# Tuning a minibinder against ureidoacrylate peracid hydrolase

The starting design is a helical minibinder of 67 residues, modelled against ureidoacrylate peracid hydrolase.

Target sequence: MDGPSASDNYAGVFEGRLQPGQRPALLIVDVVAAYLTRGSPLFMDSAAAAKDSNRRLAEAARAASVPVVFTNVEYRPDGSDGGVFYRKAPVLKAFIQGSPLGAFPDDLAPRPGDRVFTKQYPSAFFATGLAAALHAEGVDTLLITGYSTSGCVRASALDAMQHGFVPLVVRDACADRHEAPHAANLFDLQAKYAEVISEAEAIAVIAACAPPA

Starting binder: GLRAEVKRLLQRVPELLVEEKAAGHDVSRPYQIFRNAARDFRQDPNPDLADILRRLRKARQILEDMQ

Structure prediction before any mutation:
Amino acid sequence: MDGPSASDNYAGVFEGRLQPGQRPALLIVDVVAAYLTRGSPLFMDSAAAAKDSNRRLAEAARAASVPVVFTNVEYRPDGSDGGVFYRKAPVLKAFIQGSPLGAFPDDLAPRPGDRVFTKQYPSAFFATGLAAALHAEGVDTLLITGYSTSGCVRASALDAMQHGFVPLVVRDACADRHEAPHAANLFDLQAKYAEVISEAEAIAVIAACAPPA
Amino acid sequence: GLRAEVKRLLQRVPELLVEEKAAGHDVSRPYQIFRNAARDFRQDPNPDLADILRRLRKARQILEDMQ
């Protein structure tokens, strides 16, 4: 006999819902070669499908004048700016300056008008100026995508909520190296921090957004 | 079945939202109908598929009438 599911356990306690606001931005977290390249220590089988979802979302966002924001991870050649995270996850040496594994893929690279924030830590908001940039543009809602679901996506969605953005995590555009942490982090995100939505729902949000001010 | 038809409309309605917004129409009402139906389908462990289908068809019809 199985005990109650996590969903049954949370019933009546963690069931709050968030409504999208009027001015979304698309945040594409760390969709870079390291997760897409066979032989990379960070390679994920599911990364390619999530990248294709991101390509469609970015095309829709640009067509609708919804801001498109990319992040990537980059360290000094000696790793001196990597701090505790770099010591915890030595695989991050894949992201030293100049590494091809830190490059954006050709079919999902920043274009003129897109923003790029280079970071050294999991959250896109930590030490980057991202929150100030989004507030200056009147953004109230953040479509959050990218790699990995359990890592930088999870951390960025939490910080987005704390900075006052409605975080919409787009599950079809996120990937992780194993389904178990992927599913567990999406569960936690939905329960406590964000709304977890499909690519189709994200496209609808983009289509329905308010015109730029 | 009902589930397959719901899934088909969950893909089709956003395409119409994009098309009709690009044509200059106010898509706010069909968007809200779609958003609420899509959320209910995703979050309810036992969704009322007939009701969800009715709501998605309503959103589709509103958008098609804009054409």

Every structure and binding outcome here is computed, and none has been checked by experiment.

The binder sits against the helix near the end of the target's sequence. Pro14 and Leu17 in its first helix, Val27 in a loop, and Tyr31 and Phe34 in its second helix cover a small-residue surface that includes target Ala200, Ala204 and Ala208. Farther along the second helix, binder Arg35, Arg39, Asp40, Arg42 and Gln43 meet a more polar area around target Arg17, Gln19, Glu195 and Glu201. Each variant is made from, and compared with, the best design so far, called the working design.

1. Will the target be bound less tightly in the model with arginine in place of Lys21 and glutamate in place of Arg39? No, it is predicted to be bound far more tightly. Arg21, in the first helix, keeps lysine's hydrogen bonds to the backbone of target Ala207 and Cys209 and also lies against those residues. In the second helix, Arg39 sits close to the equally positive target Arg17, whereas Glu39 forms a salt bridge with it, despite being near target Glu195. Better packing and better charge matching could both help, and their shares cannot be separated. Both edits enter the working design.

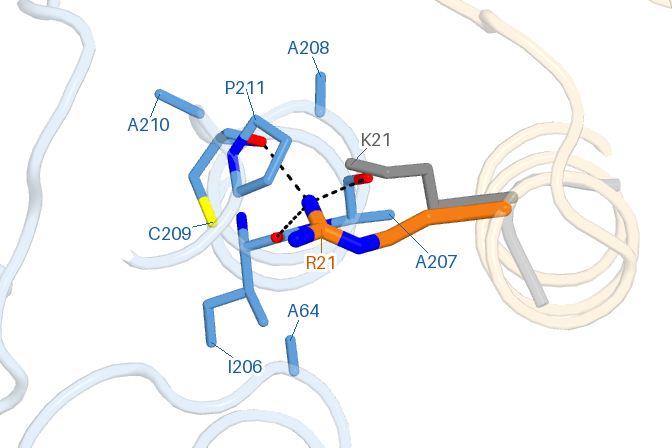
Arginine in place of Lys21 near target Ala207 and Cys209, with the old side chain gray, the new one orange and target residues blue. Here and below, any dashes link polar atoms that lie close in one sampled model; the description keeps to bonds found in a majority of the models.

2. Tighter or looser predicted binding with tryptophan in place of Tyr31 and glutamate in place of Gln43? Much looser, with no reliable placement of the binder. In the working design, Tyr31 covers target Ala204, Val205 and Ala208, and Gln43 touches target Arg17. Tryptophan may be too bulky, or the added negative charge may be unwelcome near target Glu195, but there are no trustworthy new contacts to settle it. Neither edit is kept.

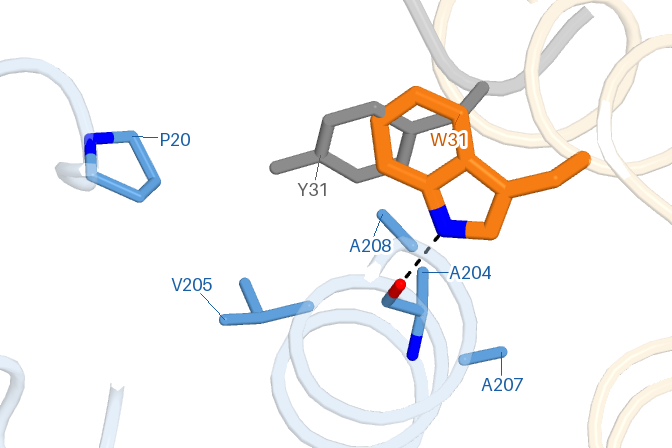
Tryptophan in place of Tyr31, with target Ala204, Val205 and Ala208.

3. If we put methionine in place of Tyr31 and tryptophan in place of Glu39, do we lose predicted affinity? Yes, it falls sharply, and the model cannot settle on a binding position. The edits remove a flat ring from the target helix and an acidic partner from target Arg17. Either loss could be responsible, as could the bulk of the new tryptophan. The working design stands.

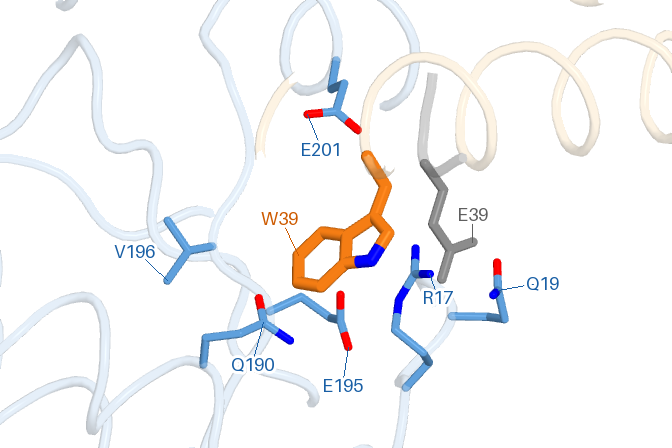
Tryptophan in place of Glu39, with target Arg17, Gln19 and Glu195.

4. With tryptophan in place of Arg35 and arginine in place of Glu64, is the variant expected to bind more tightly or more loosely than the working design? Far more tightly. Arg35 hydrogen-bonds to target Gln19 and touches Pro20; Trp35 gives up that bond and spreads across target Pro20, Ile197 and Val205, a nonpolar patch that suits a large ring. Binder Gln32 now bonds to target Gln19 and binder Gln43 to target Gln190, while Glu39 loses its salt bridge. Position 64, in the third helix, makes no lasting target contact in either form, so tryptophan is the likelier cause, though it is not tested alone. Both edits are carried forward.

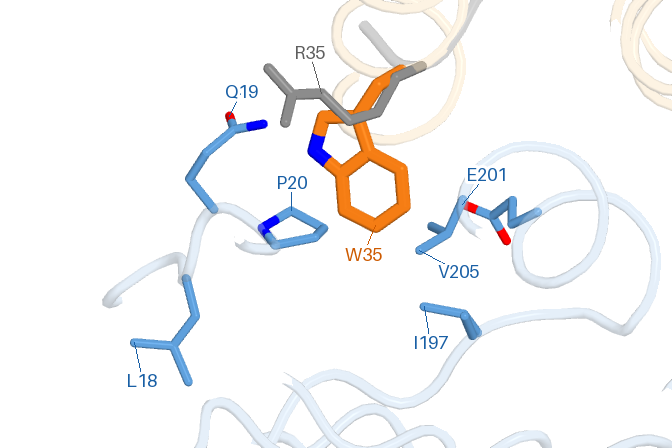
Tryptophan in place of Arg35, with target Gln19, Pro20, Ile197 and Val205.

5. Will the modelled grip weaken with tyrosine in place of Val27? Yes, by a large margin. Valine touches target Ala208 from the binder's loop, while tyrosine also reaches Ala207 and hydrogen-bonds to the backbone of Cys209. Elsewhere, though, binder Tyr31 loses target Val205, and binder Asp44 loses a salt bridge it makes with target Arg17 in the working design. The large ring may win its local contacts by shifting the rest of the binder. Valine stays.

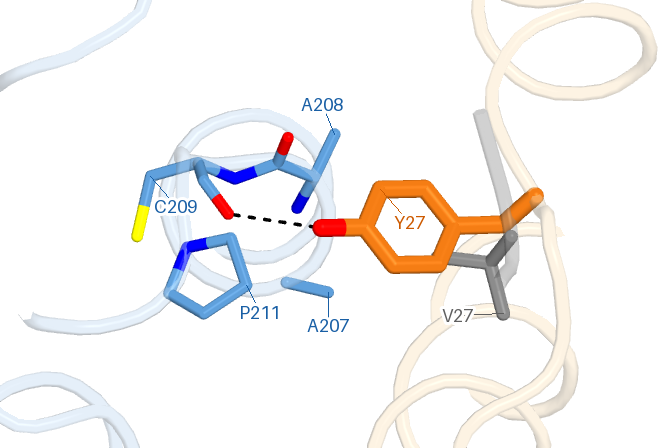
Tyrosine in place of Val27, with target Ala207, Ala208 and Cys209.

6. Is predicted binding tighter or looser with valine in place of Ala38? Considerably looser. Both side chains meet target Glu201 from the second helix. With valine, binder Trp35 and Glu39 pick up contacts, but Tyr31 parts from target Val205, Phe34 from Glu201 and Gln32 from Gln19. A branched side chain probably crowds this spot and unsettles its neighbours. The edit is dropped.

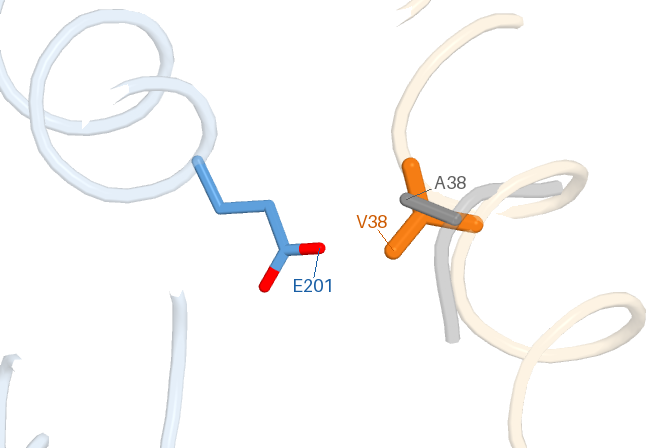
Valine in place of Ala38, with target Glu201.

7. Does methionine in place of both Phe34 and Glu39 cost predicted affinity? Yes, a great deal. Phe34 rests against target Glu201 and Ala204, whereas Met34 only grazes Ala204. Met39 still touches target Arg17 but carries no charge to complement it, and binder Asp44 loses its salt bridge there. A new hydrogen bond from binder Asn36 to target Gln19 evidently does not compensate. Losing the ring's broad face is a plausible cause, but either edit may contribute, and neither is kept.

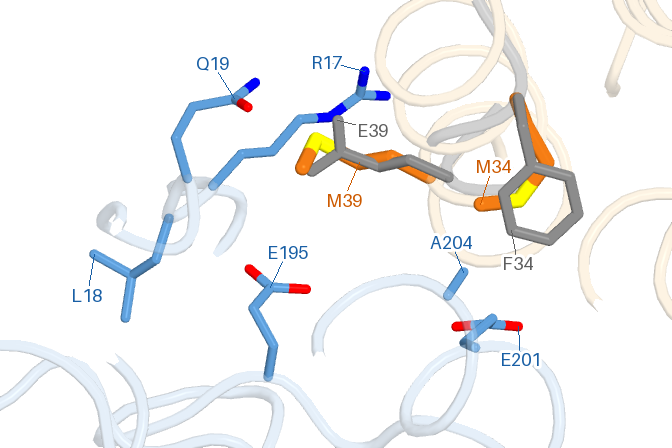
Methionine in place of Phe34 and Glu39, with target Arg17, Glu195, Glu201 and Ala204.

8. How does predicted binding compare with the working design's after putting glycine in place of Pro14 and phenylalanine in place of Leu17? It is much looser, and the binder has no dependable pose. In the working design, Pro14 fits against target Ala200, Ile203 and Ala204, with Leu17 also on Ala204. Glycine removes a side chain and adds flexibility, while phenylalanine demands more room, so either could spoil the fit of the first helix. Both are discarded.

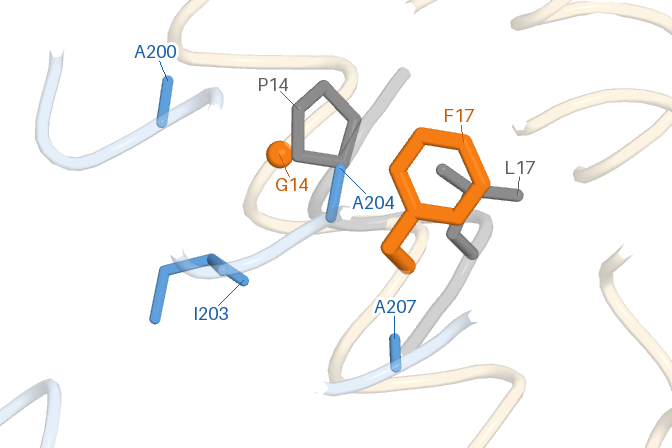
Glycine in place of Pro14 and phenylalanine in place of Leu17, with target Ala200, Ile203 and Ala204.

9. Should we expect a weaker hold with histidine in place of Pro14 and leucine in place of Arg42? Yes, a far weaker one is predicted, again without a credible pose. Arg42 forms salt bridges with target Glu195 and Glu201, which leucine cannot do. Histidine, meanwhile, puts a larger, polar ring where proline meets nonpolar target residues. Both are reasonable suspects, and the working design is unchanged.

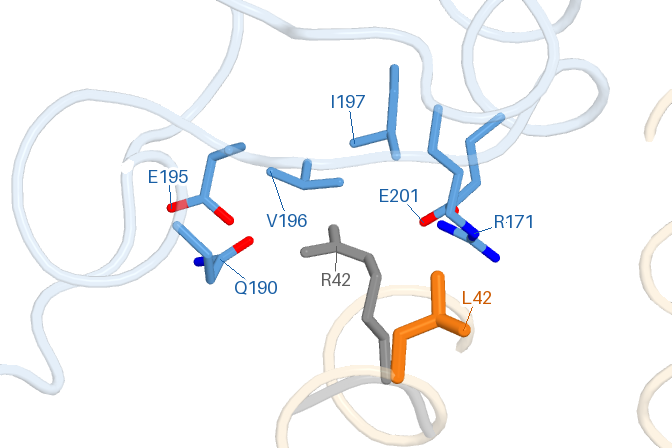
Leucine in place of Arg42, with the variant laid onto the earlier design's pose beside target Glu195 and Glu201.

10. Tighter or looser in the model with isoleucine in place of Val6? Neither, really. This position in the first helix has no persistent contact with the target before or after the edit. Binder Arg42 comes near the positive target Arg171, at no apparent cost. With nothing gained, valine remains.

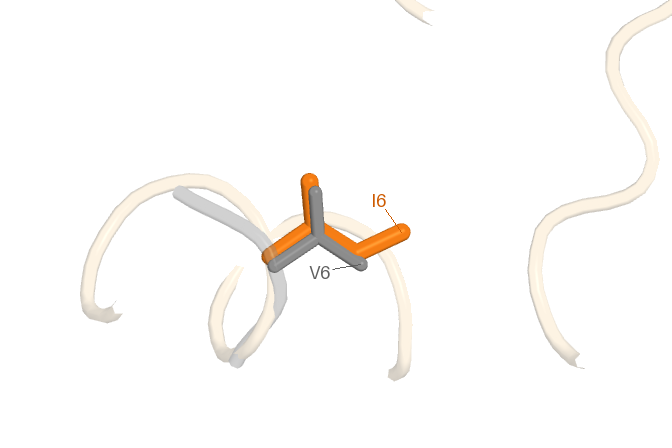
Isoleucine in place of Val6, with no target residue close enough to draw.

11. If we put arginine in place of Phe34 and asparagine in place of Asp44, does computed affinity fall? Yes, steeply, and the binder's position becomes uncertain. Arginine might seem a match for target Glu201, but it replaces a ring that also covers target Ala204. Asparagine removes the charge that lets Asp44, in a binder loop, pair with target Arg17. The loss cannot be pinned on one edit, and both are left behind.

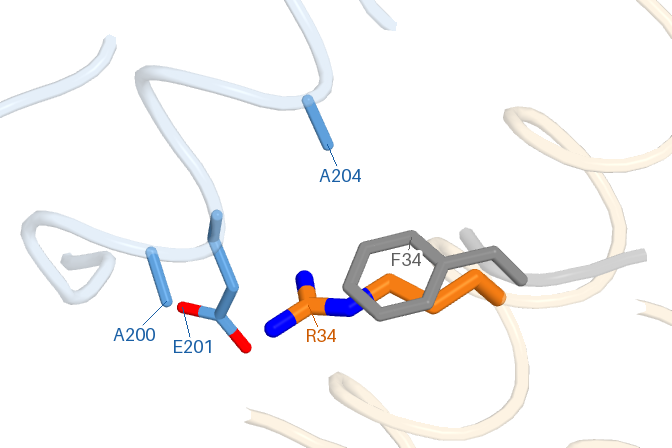
Arginine in place of Phe34, with target Ala200, Glu201 and Ala204.

12. Is a variant with isoleucine in place of Val27 predicted to bind more tightly or more loosely than the working design? Neither; it does about as well. Isoleucine keeps the contact with target Ala208 and adds Ala207, without the losses elsewhere seen with tyrosine. The loop seems to tolerate a little extra size without profiting from it, so Val27 is retained.

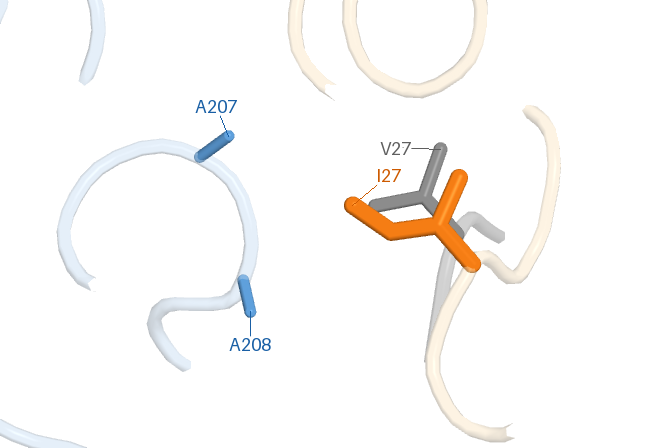
Isoleucine in place of Val27, with target Ala207 and Ala208.

13. Will the target be held less tightly in the model with arginine in place of Gln32? No, predicted binding is about equal. Gln32 hydrogen-bonds to target Gln19, while arginine finds no regular partner. Binder Trp35 and Glu39 bond to Gln19 instead, which suggests that this target residue can be satisfied in several ways. The working design keeps Gln32.

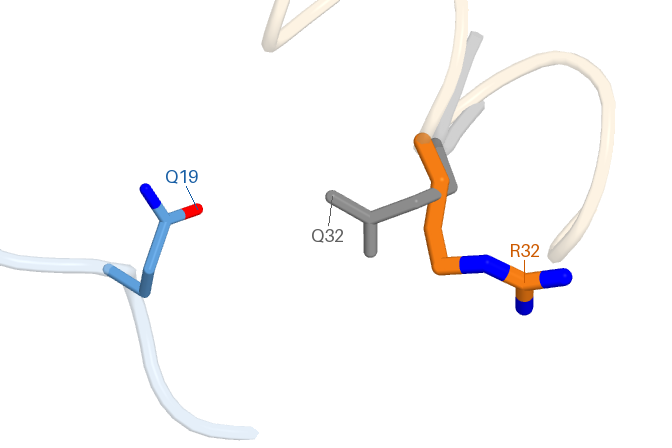
Arginine in place of Gln32, with target Gln19.

14. Tighter or looser predicted binding with asparagine in place of Gln11 and serine in place of Ala38? Much the same. Position 11, in the first helix, only brushes target Ala200 either way. Ser38 keeps alanine's contact with target Glu201 and adds a hydrogen bond to it, while binder Asp44 loses its salt bridge with target Arg17. Serine is small and unbranched, which may be why it is tolerated where valine is not. Neither edit is adopted.

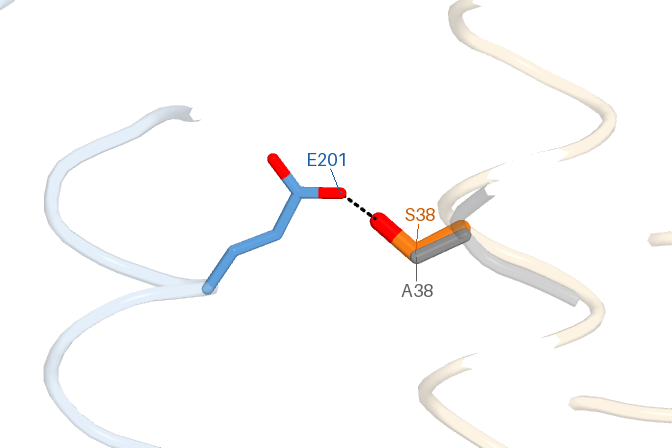
Serine in place of Ala38, with target Glu201.

15. Do we lose predicted affinity with phenylalanine in place of Tyr31? No, we gain it, clearly though not dramatically. Phenylalanine keeps the contacts with target Ala204, Val205 and Ala208 and adds Pro20. Tyrosine's hydroxyl has no evident hydrogen-bond partner on the target, so removing it probably lets the ring settle better into nonpolar surroundings. This edit joins the working design.

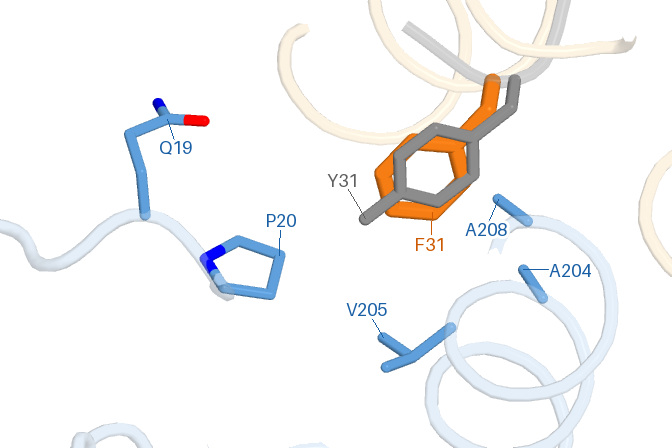
Phenylalanine in place of Tyr31, with target Pro20, Ala204, Val205 and Ala208.

That variant is the best overall, with a confidently modelled interface and predicted binding far tighter than at the start. It carries Arg21, Phe31, Trp35, Glu39 and Arg64.

Final binder: GLRAEVKRLLQRVPELLVEERAAGHDVSRPFQIFWNAAEDFRQDPNPDLADILRRLRKARQILRDMQ

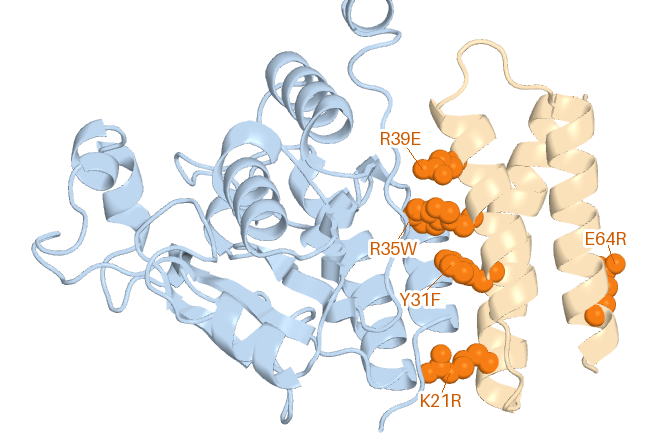
The whole final complex, with the target pale blue, the binder pale orange and side chains that differ from the start as orange spheres.

The predictions favor a binder that covers this target's nonpolar surface with well-fitted rings: phenylalanine at 31 over target Pro20, Ala204, Val205 and Ala208, phenylalanine at 34 against Glu201 and Ala204, and tryptophan at 35 across Pro20, Leu168, Ile197 and Val205. Around these, they favor keeping binder Pro14 and Leu17, with valine or isoleucine at 27 and alanine or serine at 38.

In the polar areas, they favor binder Arg21 at the backbone of target Ala207 and Cys209, binder Arg42 between target Glu195 and Glu201, and acidic side chains at binder positions 39, 40 and 44 near target Arg17. Only the choices at 27 and 31, and alanine over valine at 38, rest on single edits; the others come from paired edits or contacts alone.

They argue against a large ring at 27 and a branched side chain at 38, and suggest caution in replacing Pro14, Phe34 or Arg42. An added contact appears to be worth little if it displaces the rest of the interface.